Client: The site is a chemical puzzle. Oily leucines and isoleucines sit on strands and loops, ringed by many acids and a few basic groups, with strand backbone exposed as well. A binder must cover grease, answer charge and pair with backbone all at once. The target is a transthyretin-like family-containing protein from Strongyloides, and the binder is an antibody Fv.

Target: MQSIGVRGILKCGNEPASNVHVKLIDEDRGPDSDDLLDSSYTDHDGKFQLSGHAYELTNIDVELHILHDCNNNGKTCQREWLIRIPEKYISQDREPKKFINLGTLNLEVELEQEDKECK

Starting design, the first reference: VH: QVQLKESGPGLVAPSQSLSITCTVSGFSLTKYWINWVRQPPEKGLEWLGMIRPSGSTSYNSALKSRLSITKDNSKSQVFLKMNSLQTDDTARYYCAMSHRTYPLQYWGQGTLVTVSA VL: NIMMTQSPSSLAVSAGEKVTMSCKSSQSLDLSPFLEIPLAWYQQKPGQSPKLLIYWVSKRDSGVPDRFTGSGSGTDFTLTINSVQTEDLAVYYCHQSLLGSTFGGGTKLEIK

Structure prediction before any mutation:
Amino acid sequence: MQSIGVRGILKCGNEPASNVHVKLIDEDRGPDSDDLLDSSYTDHDGKFQLSGHAYELTNIDVELHILHDCNNNGKTCQREWLIRIPEKYISQDREPKKFINLGTLNLEVELEQEDKECK
Amino acid sequence: QVQLKESGPGLVAPSQSLSITCTVSGFSLTKYWINWVRQPPEKGLEWLGMIRPSGSTSYNSALKSRLSITKDNSKSQVFLKMNSLQTDDTARYYCAMSHRTYPLQYWGQGTLVTVSA
Amino acid sequence: NIMMTQSPSSLAVSAGEKVTMSCKSSQSLDLSPFLEIPLAWYQQKPGQSPKLLIYWVSKRDSGVPDRFTGSGSGTDFTLTINSVQTEDLAVYYCHQSLLGSTFGGGTKLEIK
Repeated sequence: MQSIGVRGILKCGNEPASNVHVKLIDEDRGPDSDDLLDSSYTDHDGKFQLSGHAYELTNIDVELHILHDCNNNGKTCQREWLIRIPEKYISQDREPKKFINLGTLNLEVELEQEDKECK
Repeated sequence: QVQLKESGPGLVAPSQSLSITCTVSGFSLTKYWINWVRQPPEKGLEWLGMIRPSGSTSYNSALKSRLSITKDNSKSQVFLKMNSLQTDDTARYYCAMSHRTYPLQYWGQGTLVTVSA
Repeated sequence: NIMMTQSPSSLAVSAGEKVTMSCKSSQSLDLSPFLEIPLAWYQQKPGQSPKLLIYWVSKRDSGVPDRFTGSGSGTDFTLTINSVQTEDLAVYYCHQSLLGSTFGGGTKLEIK
């Protein structure tokens, strides 16, 4: 039994990034699909909080996926941040011992590992 | 078993274009990133660019005007095109796989490209 | 663009000695103190393709011996080989993939 809890604040420049879709994902590097652990949207201040758990024999690979339109110039495909949560913050219990505060993240940054998601 | 193999022209004349194909197996181009990296003889590694699962690309800013990276997901092939070759573009060209925040875990053996009149 | 500067450019040591090599970035690679830093180290033995050693600053890739350790944060990163073996003769490259993708110039390790 493994669990993780994260929280933080999203901005786009100087403005809160509200209503941003944030997902906590158990990443699978093999042929299998990724597992969704939790999903939410940021509030009007850009705040989010996510937590989830998994029944796996091996350590889970946790990623935070942030689907947003910051500096996306009206394009229909959204920018997707794909960032990894360090393994050491995973609890071996059903409930996380504490939530990791990621601080404030500015979505203007163009990460090498980001991608696009089109509907 | 993950494998990458580069196939290129070997010898190219100056001012011509380079085309190299990276053929991959053991993973899907709809899930994994492919990076191009070159190494001139007796010199260091230089990242050229990458293509993402979505087809979005990024390039080394110093070389961007001469580079194009495309792929065919169904054929498991990634293509590097480089225009206006000069002799200092002589290098071993590698393709390498990455995944999201993971680094360049699997590399091809590279293909030597010599630019000479 | 983030520049990666490695030092020294080369060094020679006897087998069994401890080796430390440096990699500096022109700007911080920390997006947040609680997120993985996309800093990696590659080993390239003569005539071979590069091989991943260390990723996320300090995580050893599968099969990499315990004598290889990575550390650092911000702009300063270190690869340490605690007891160098003759098979460690190689050039070592650091690499960042936070903003773009950049290799350092390499550190050549020779065994006396």

Consultant: Numbering runs sequentially along each chain. Binder residues carry VH or VL; unprefixed residues belong to the target. Every structure and every verdict here comes from computation, and nothing has been measured at the bench.

Client: Trial 1 is VH S54→T/VL L31→Y/VL F34→L. In the reference, VH S54 in CDR-H2 hydrogen-bonds to D115 and touches K116. In CDR-L1, VL L31 covers L105 and L111, and VL F34 covers Y89, I100 and N101. What do these mutations do to the strength of the complex?

Consultant: They weaken it greatly, by prediction, so the reference stands. The model cannot place the variant reliably, so there are no new contacts to blame. The added bulk of tyrosine at VL 31 is one possible cause.

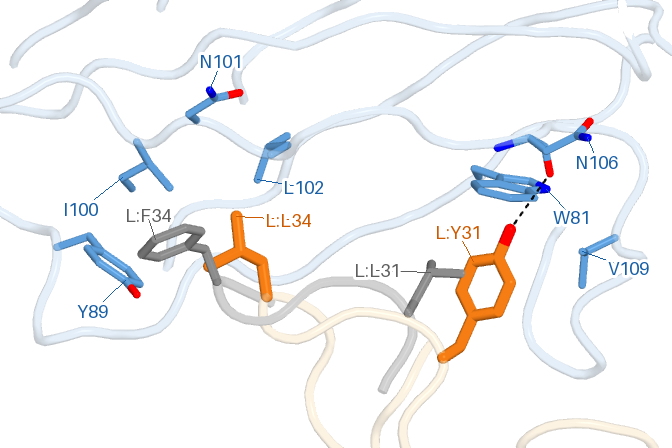
VL L31→Y and VL F34→L, old side chains gray and new ones orange, near target residues W81, Y89, I100 and L102 in blue. Throughout, dashed lines are the polar contacts of just the one model drawn; some don't hold up in repeat predictions, and the text doesn't count them.

Client: Trial 2 is VH R52→F/VL F34→Y. VH R52, in CDR-H2, hydrogen-bonds to the backbone of E112 and E114 and packs against D115. VL F34 is as before. Do these weaken the interaction between binder and target?

Consultant: Yes, the predicted interaction weakens greatly, and the reference stays. VH F52 still touches Q113, E114 and D115 but loses the hydrogen bonds, while VL Y34 keeps its old contacts and adds L102. Phenylalanine has neither charge nor hydrogen-bonding groups to offer this acidic stretch, which probably hurts.

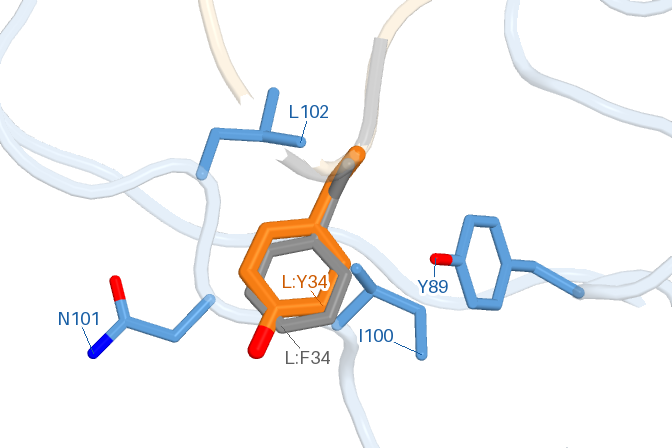
VL F34→Y beside target residues Y89, I100, N101 and L102.

Client: Trial 3 is VL L31→F/VL S97→V/VL L99→P. VL L31 covers L105 and L111. In CDR-L3, VL S97 grazes E112 and Q113, and VL L99 grazes V109 and E110. Rank the variant against the reference: which binds the target more strongly?

Consultant: The reference, by a wide predicted margin, so it is kept. Again the variant has no dependable pose to read contacts from. Proline's stiffness in CDR-L3 may contribute, but the three mutations cannot be separated.

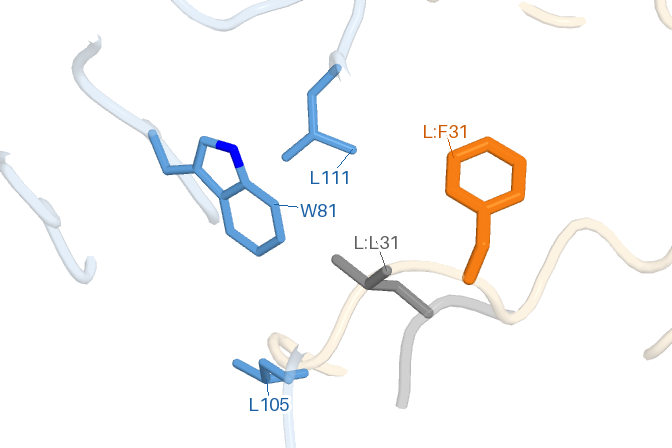
VL L31→F, with the variant laid onto the earlier design's pose, near target residues W81, L105 and L111.

Client: Trial 4 is VH Y32→T/VL L98→F/VL L99→F. VH Y32, in CDR-H1, hydrogen-bonds to the backbone of R29. VL L98 pairs backbone to backbone with E112, and VL L99 grazes V109 and E110. Tell me what this does to affinity for the target.

Consultant: It lowers the predicted affinity, and the reference stays. VH T32 has no lasting contact. VL F98 keeps its backbone pairing and gains L111, while VL F99 only brushes V109. Threonine is much smaller than tyrosine, which likely explains the lost contact with R29.

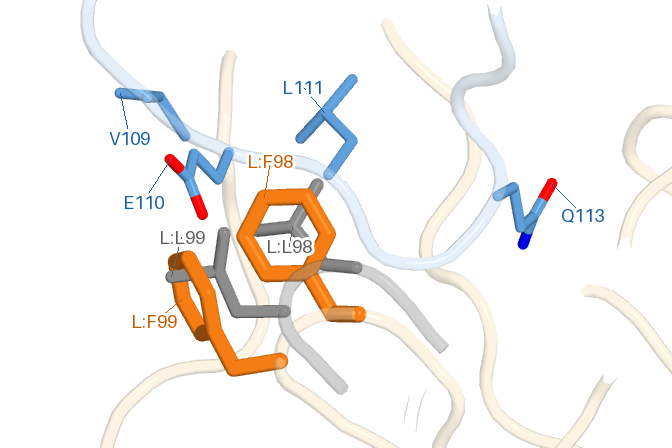
VL L98→F and VL L99→F near target residues V109, E110, L111 and Q113.

Client: Trial 5 is VH P53→A/VL F34→Y/VL G100→L. VH P53, in CDR-H2, grazes D115. VL F34 covers Y89, I100 and N101, and the backbone of VL G100, in CDR-L3, hydrogen-bonds to E112. Give me a call: keep, cut or indifferent?

Consultant: Keep; predicted binding improves, and all three mutations enter the new reference. VH A53 still only grazes D115, and VL L100 gives up its hydrogen bond for a light touch on E112. VL Y34 adds L102, and VH W33 now reaches Q113 and D115. Tyrosine joins an aromatic ring to a polar hydroxyl, which may suit this mixed patch, though the trial does not isolate it.

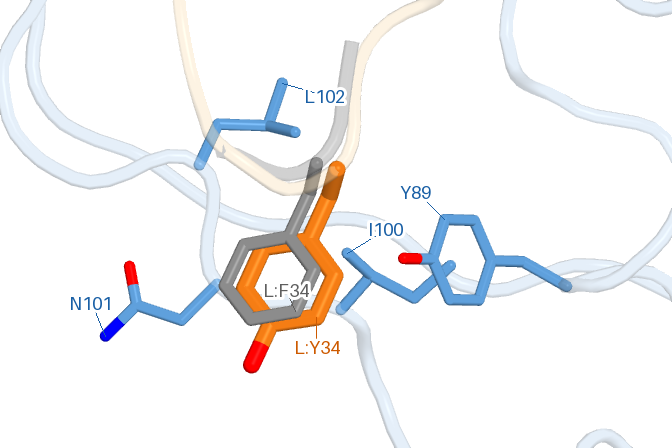
VL F34→Y beside target residues Y89, I100, N101 and L102.

Client: Trial 6 is VH S56→G/VL Y34→F/VL L99→K. VH S56, in CDR-H2, grazes D115 and K116. VL Y34 covers Y89, I100, N101 and L102, and VL L99 brushes the stretch from V109 to E112. Tighter or looser binding?

Consultant: Looser, in the prediction; the reference is unchanged. VH G56 touches nothing steadily, VL F34 keeps only I100 and L102, and VL K99 merely grazes E112. VL L98 also loses its backbone pairing with E112. Removing tyrosine's hydroxyl may matter, but the mutations are entangled.

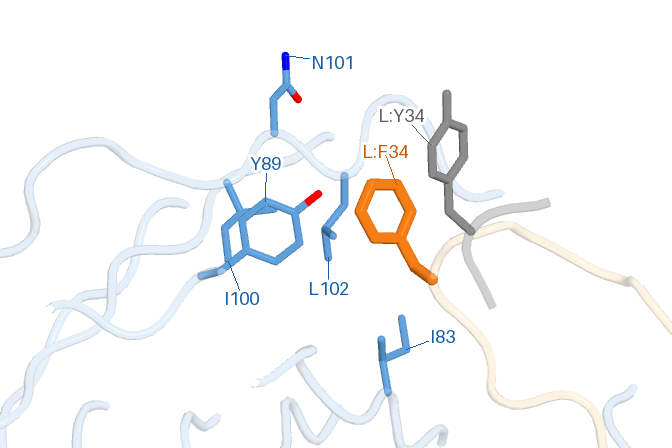
VL Y34→F, with the old binder laid onto the new pose, near target residues I83, Y89, I100, N101 and L102.

Client: Trial 7 is VH S56→F/VL D61→H. VH S56 grazes D115 and K116; VL D61, in CDR-L2, has no steady target contact. What do these do to the strength of the complex?

Consultant: They strengthen it, the model predicts, and both join the reference. VH F56 now packs against K116, while VL H61 still touches nothing steadily. The larger phenylalanine probably offers K116 more surface, although the VH S54 backbone loses its hydrogen bond to D115.

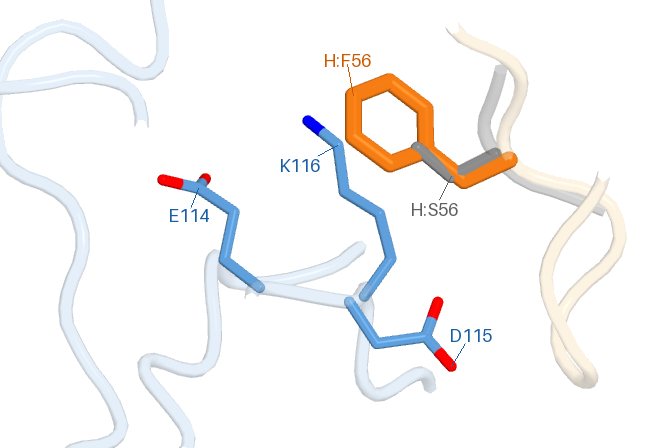
VH S56→F near target residues E114, D115 and K116.

Client: Trial 8 is VH H99→Y/VH L104→I/VL L35→I. VH H99, in CDR-H3, hydrogen-bonds to E27 and packs on it. VH L104, in the same loop, has no steady contact, and VL L35, in CDR-L1, covers I83 and L102. Does this weaken the interaction?

Consultant: No, the predicted interaction tightens, and all three mutations are carried forward. VH Y99 packs on E27 and R29, VH I104 remains out of contact, and VL I35 keeps I83 and L102. Neighbouring VH Y102 gains a hydrogen bond to E27, which may help; no single mutation can claim the gain.

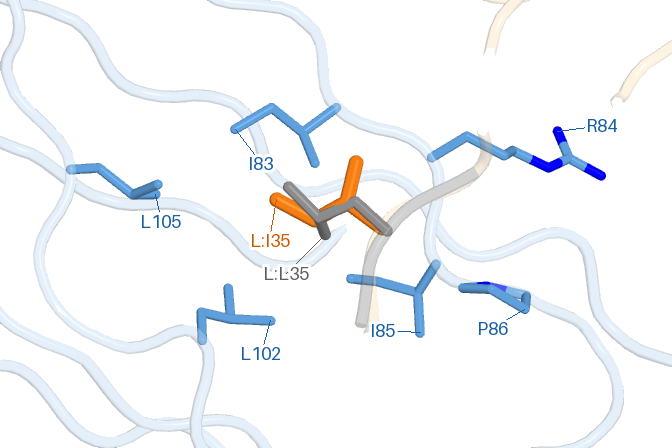
VL L35→I near target residues I83, R84, L102 and L105.

Client: Trial 9 is VL E36→P/VL L99→M. VL E36, in CDR-L1, pairs backbone to backbone with R84 and packs on R84 and P86. VL L99 grazes V109, E110 and E112. Which binds more strongly, variant or reference?

Consultant: The reference is predicted to bind more strongly, and it stays. VL P36 still packs on R84 and P86 but loses the backbone pairing; VL M99 settles on V109. Proline's ring constrains the backbone, so it is likely a poor choice there.

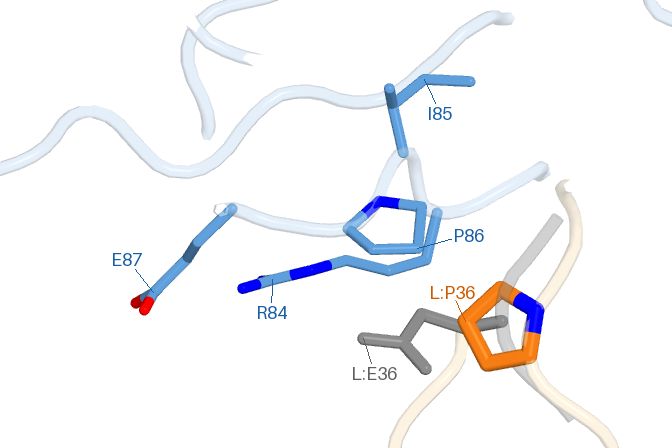
VL E36→P near target residues R84, I85, P86 and E87.

Client: Trial 10 is VH F56→K/VH Y99→D. VH F56 packs on K116, and VH Y99 on E27 and R29. Tell me what this does to affinity.

Consultant: It lowers it, by prediction, so the reference holds. VH K56 forms a salt bridge with E114 and still touches K116, but VH D99 leaves E27 and R29 and only grazes Q113. Aspartate's negative charge is probably unwelcome beside acidic E27.

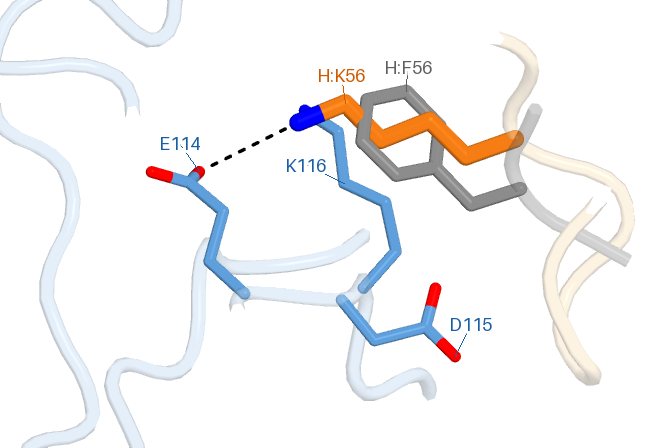
VH F56→K near target residues E114, D115 and K116.

Client: Trial 11 is VH Y99→H/VL Y34→F/VL S97→T. VH Y99 packs on E27 and R29, VL Y34 on Y89, I100 and N101, and VL S97 grazes E112 and Q113. Keep, cut or indifferent?

Consultant: Cut; predicted binding worsens, and the reference remains. VH H99 keeps both contacts and adds a hydrogen bond to E27, VL F34 keeps all of its contacts, and VL T97 packs on E112. The mutated positions therefore don't explain the drop. VL S101 nearby loses its hydrogen bonds to E112, a possible cause.

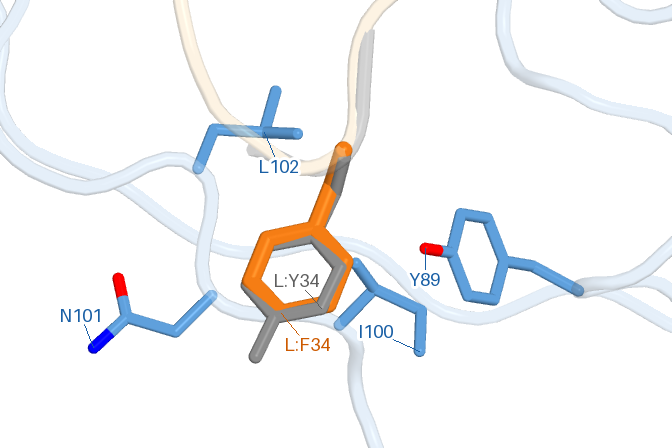
VL Y34→F near target residues Y89, I100, N101 and L102.

Client: Trial 12 is VL S32→G/VL P33→D, both in CDR-L1. VL S32 hydrogen-bonds to the backbone of L102 and packs on it; VL P33 grazes Y89. Tighter or looser?

Consultant: Neither, really: the two are predicted to be about equal, and the reference is retained. VL G32 loses its contact, and VL D33 grazes N101 and L102. VL L31 gains W81 and I83, which may offset the loss.

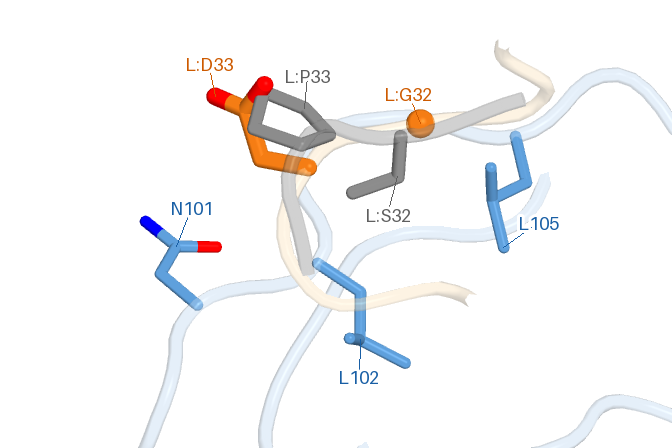
VL S32→G and VL P33→D near target residues N101, L102 and L105.

Client: Trial 13 is VH Y102→F/VL P38→V. VH Y102, in CDR-H3, hydrogen-bonds to E27 and R84 and packs on E27 and R29. VL P38, in CDR-L1, grazes Q113. What happens to the strength of the complex?

Consultant: It is predicted to weaken, and the reference stays. VH F102 packs only on R29, while VL V38 packs on Q113. Phenylalanine lacks the hydroxyl needed for those hydrogen bonds, a likely part of the loss.

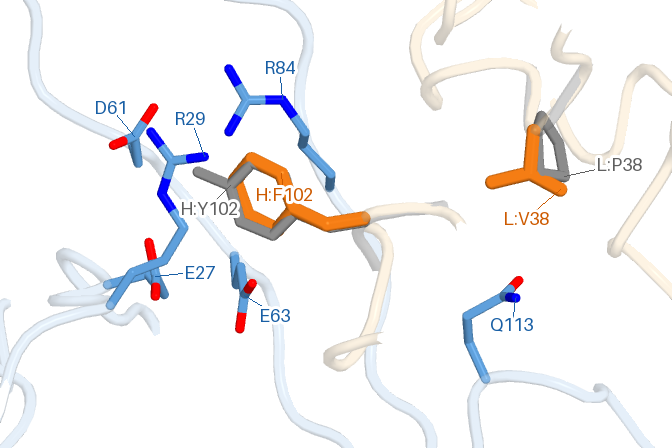
VH Y102→F and VL P38→V near target residues E27, R29, R84 and Q113.

Client: Trial 14 is VH Y99→K/VH T101→I/VL L99→S. VH Y99 packs on E27 and R29. VH T101, also in CDR-H3, hydrogen-bonds to E63, packs on E63, L82, I83 and R84, and uses its backbone to bond Q113. VL L99 grazes V109, E110 and E112. Does this weaken the interaction?

Consultant: Yes, greatly, according to the prediction; the reference is kept. VH K99 barely meets E27 despite its opposite charge, VH I101 keeps L82, R84 and Q113 but loses E63, and VL S99 only grazes E112. Isoleucine's side chain cannot hydrogen-bond to E63, which probably costs something.

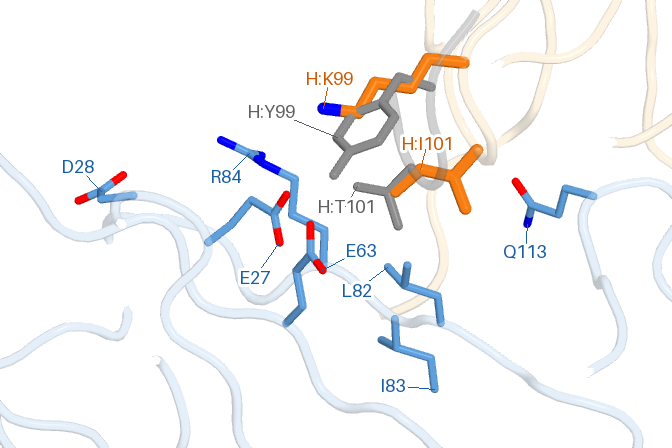
VH T101→I and VH Y99→K near target residues E27, E63, L82, I83 and R84.

Client: Trial 15 is VL Y34→W/VL L99→R/VL S101→K. VL Y34 covers Y89, I100 and N101, VL L99 grazes V109, E110 and E112, and VL S101, in CDR-L3, hydrogen-bonds to E112 through both backbone and side chain. Which ranks higher?

Consultant: The reference, predicted to be far stronger, so it stays. VL W34 keeps its contacts and adds L102, VL R99 grazes the same residues, and VL K101 packs on E112 without the hydrogen bonds. Losing those may hurt, but the contacts do not fully explain so large a drop.

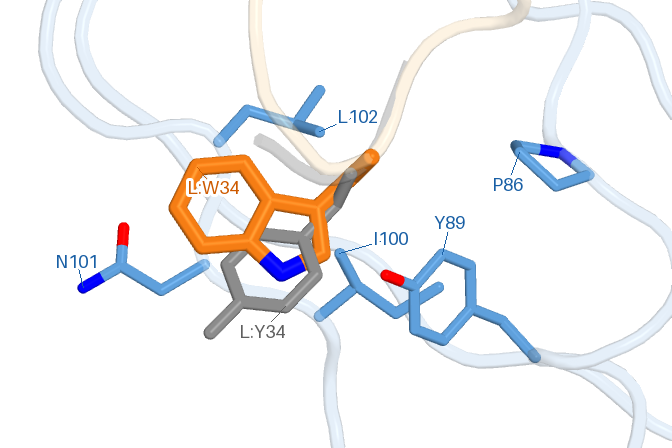
VL Y34→W near target residues P86, Y89, I100, N101 and L102.

Client: Trial 16 is VL Y34→P/VL I35→V/VL L99→S. VL Y34 and VL L99 are as in trial 15, and VL I35 covers I83 and L102. What does this do to affinity?

Consultant: It lowers the predicted affinity greatly, and the reference holds. VL P34 touches Y89, I100 and L102 but not N101, VL V35 keeps I83 but loses L102, and VL S99 grazes E110 and E112. Valine is smaller than isoleucine, which may explain the lost reach to L102.

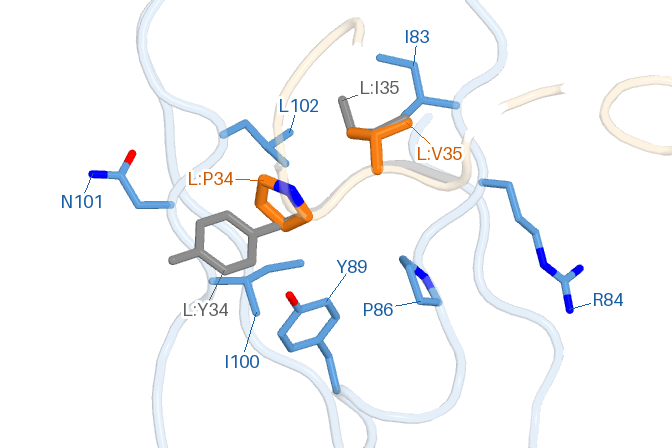
VL Y34→P and VL I35→V near target residues I83, Y89, I100, N101 and L102.

Client: That was the last trial. Which design is best overall?

Consultant: The reference set in trial 8, predicted to bind far more strongly than the start. It carries VH P53→A/S56→F/H99→Y/L104→I and VL F34→Y/L35→I/D61→H/G100→L.

Final design: VH: QVQLKESGPGLVAPSQSLSITCTVSGFSLTKYWINWVRQPPEKGLEWLGMIRASGFTSYNSALKSRLSITKDNSKSQVFLKMNSLQTDDTARYYCAMSYRTYPIQYWGQGTLVTVSA VL: NIMMTQSPSSLAVSAGEKVTMSCKSSQSLDLSPYIEIPLAWYQQKPGQSPKLLIYWVSKRHSGVPDRFTGSGSGTDFTLTINSVQTEDLAVYYCHQSLLLSTFGGGTKLEIK

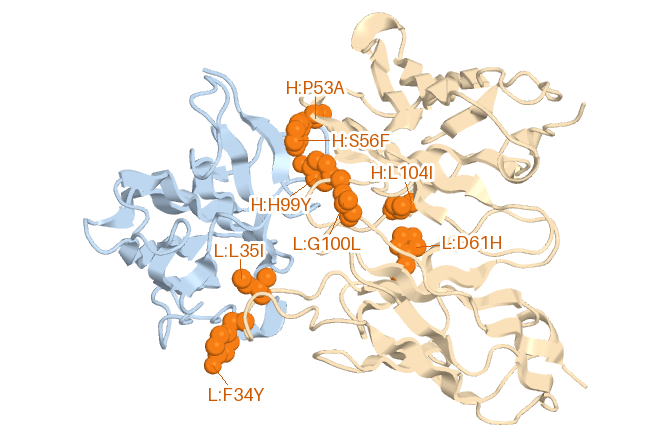
The whole final complex, target pale blue and binder pale orange, with the side chains that differ from the start as orange spheres.

Client: So what does this target want from a binder?

Consultant: The predictions favor three kinds of side chain. Against the oily residues, they favor a mid-sized aliphatic at VL 35, where isoleucine covers I83 and L102, and leucine at VL 31, since both aromatic swaps there fall in much weaker variants. At VL 34, tyrosine looks best beside Y89, I100 and N101; variants with phenylalanine, leucine, tryptophan or proline there all fare worse, though always alongside other mutations.

Around the acids, they favor groups that can hydrogen-bond or carry positive charge: VH R52 along E112 to D115, VH R100 bridging D34 and E63, VH T101 at E63 and VH Y102 at E27. VH 99 favors tyrosine over histidine, aspartate or lysine, and VH 56 favors phenylalanine against K116, again with bundled evidence.

Backbone pairing also deserves protection, at VL 36 with R84 and VL 98 with E112. Avoid proline at VL 36, a negative charge near E27, and the loss of polar groups facing E63 or E112. Leave VL L99 alone: its contacts are slight, yet every variant that changes it is predicted to be weaker, for reasons the contacts don't settle.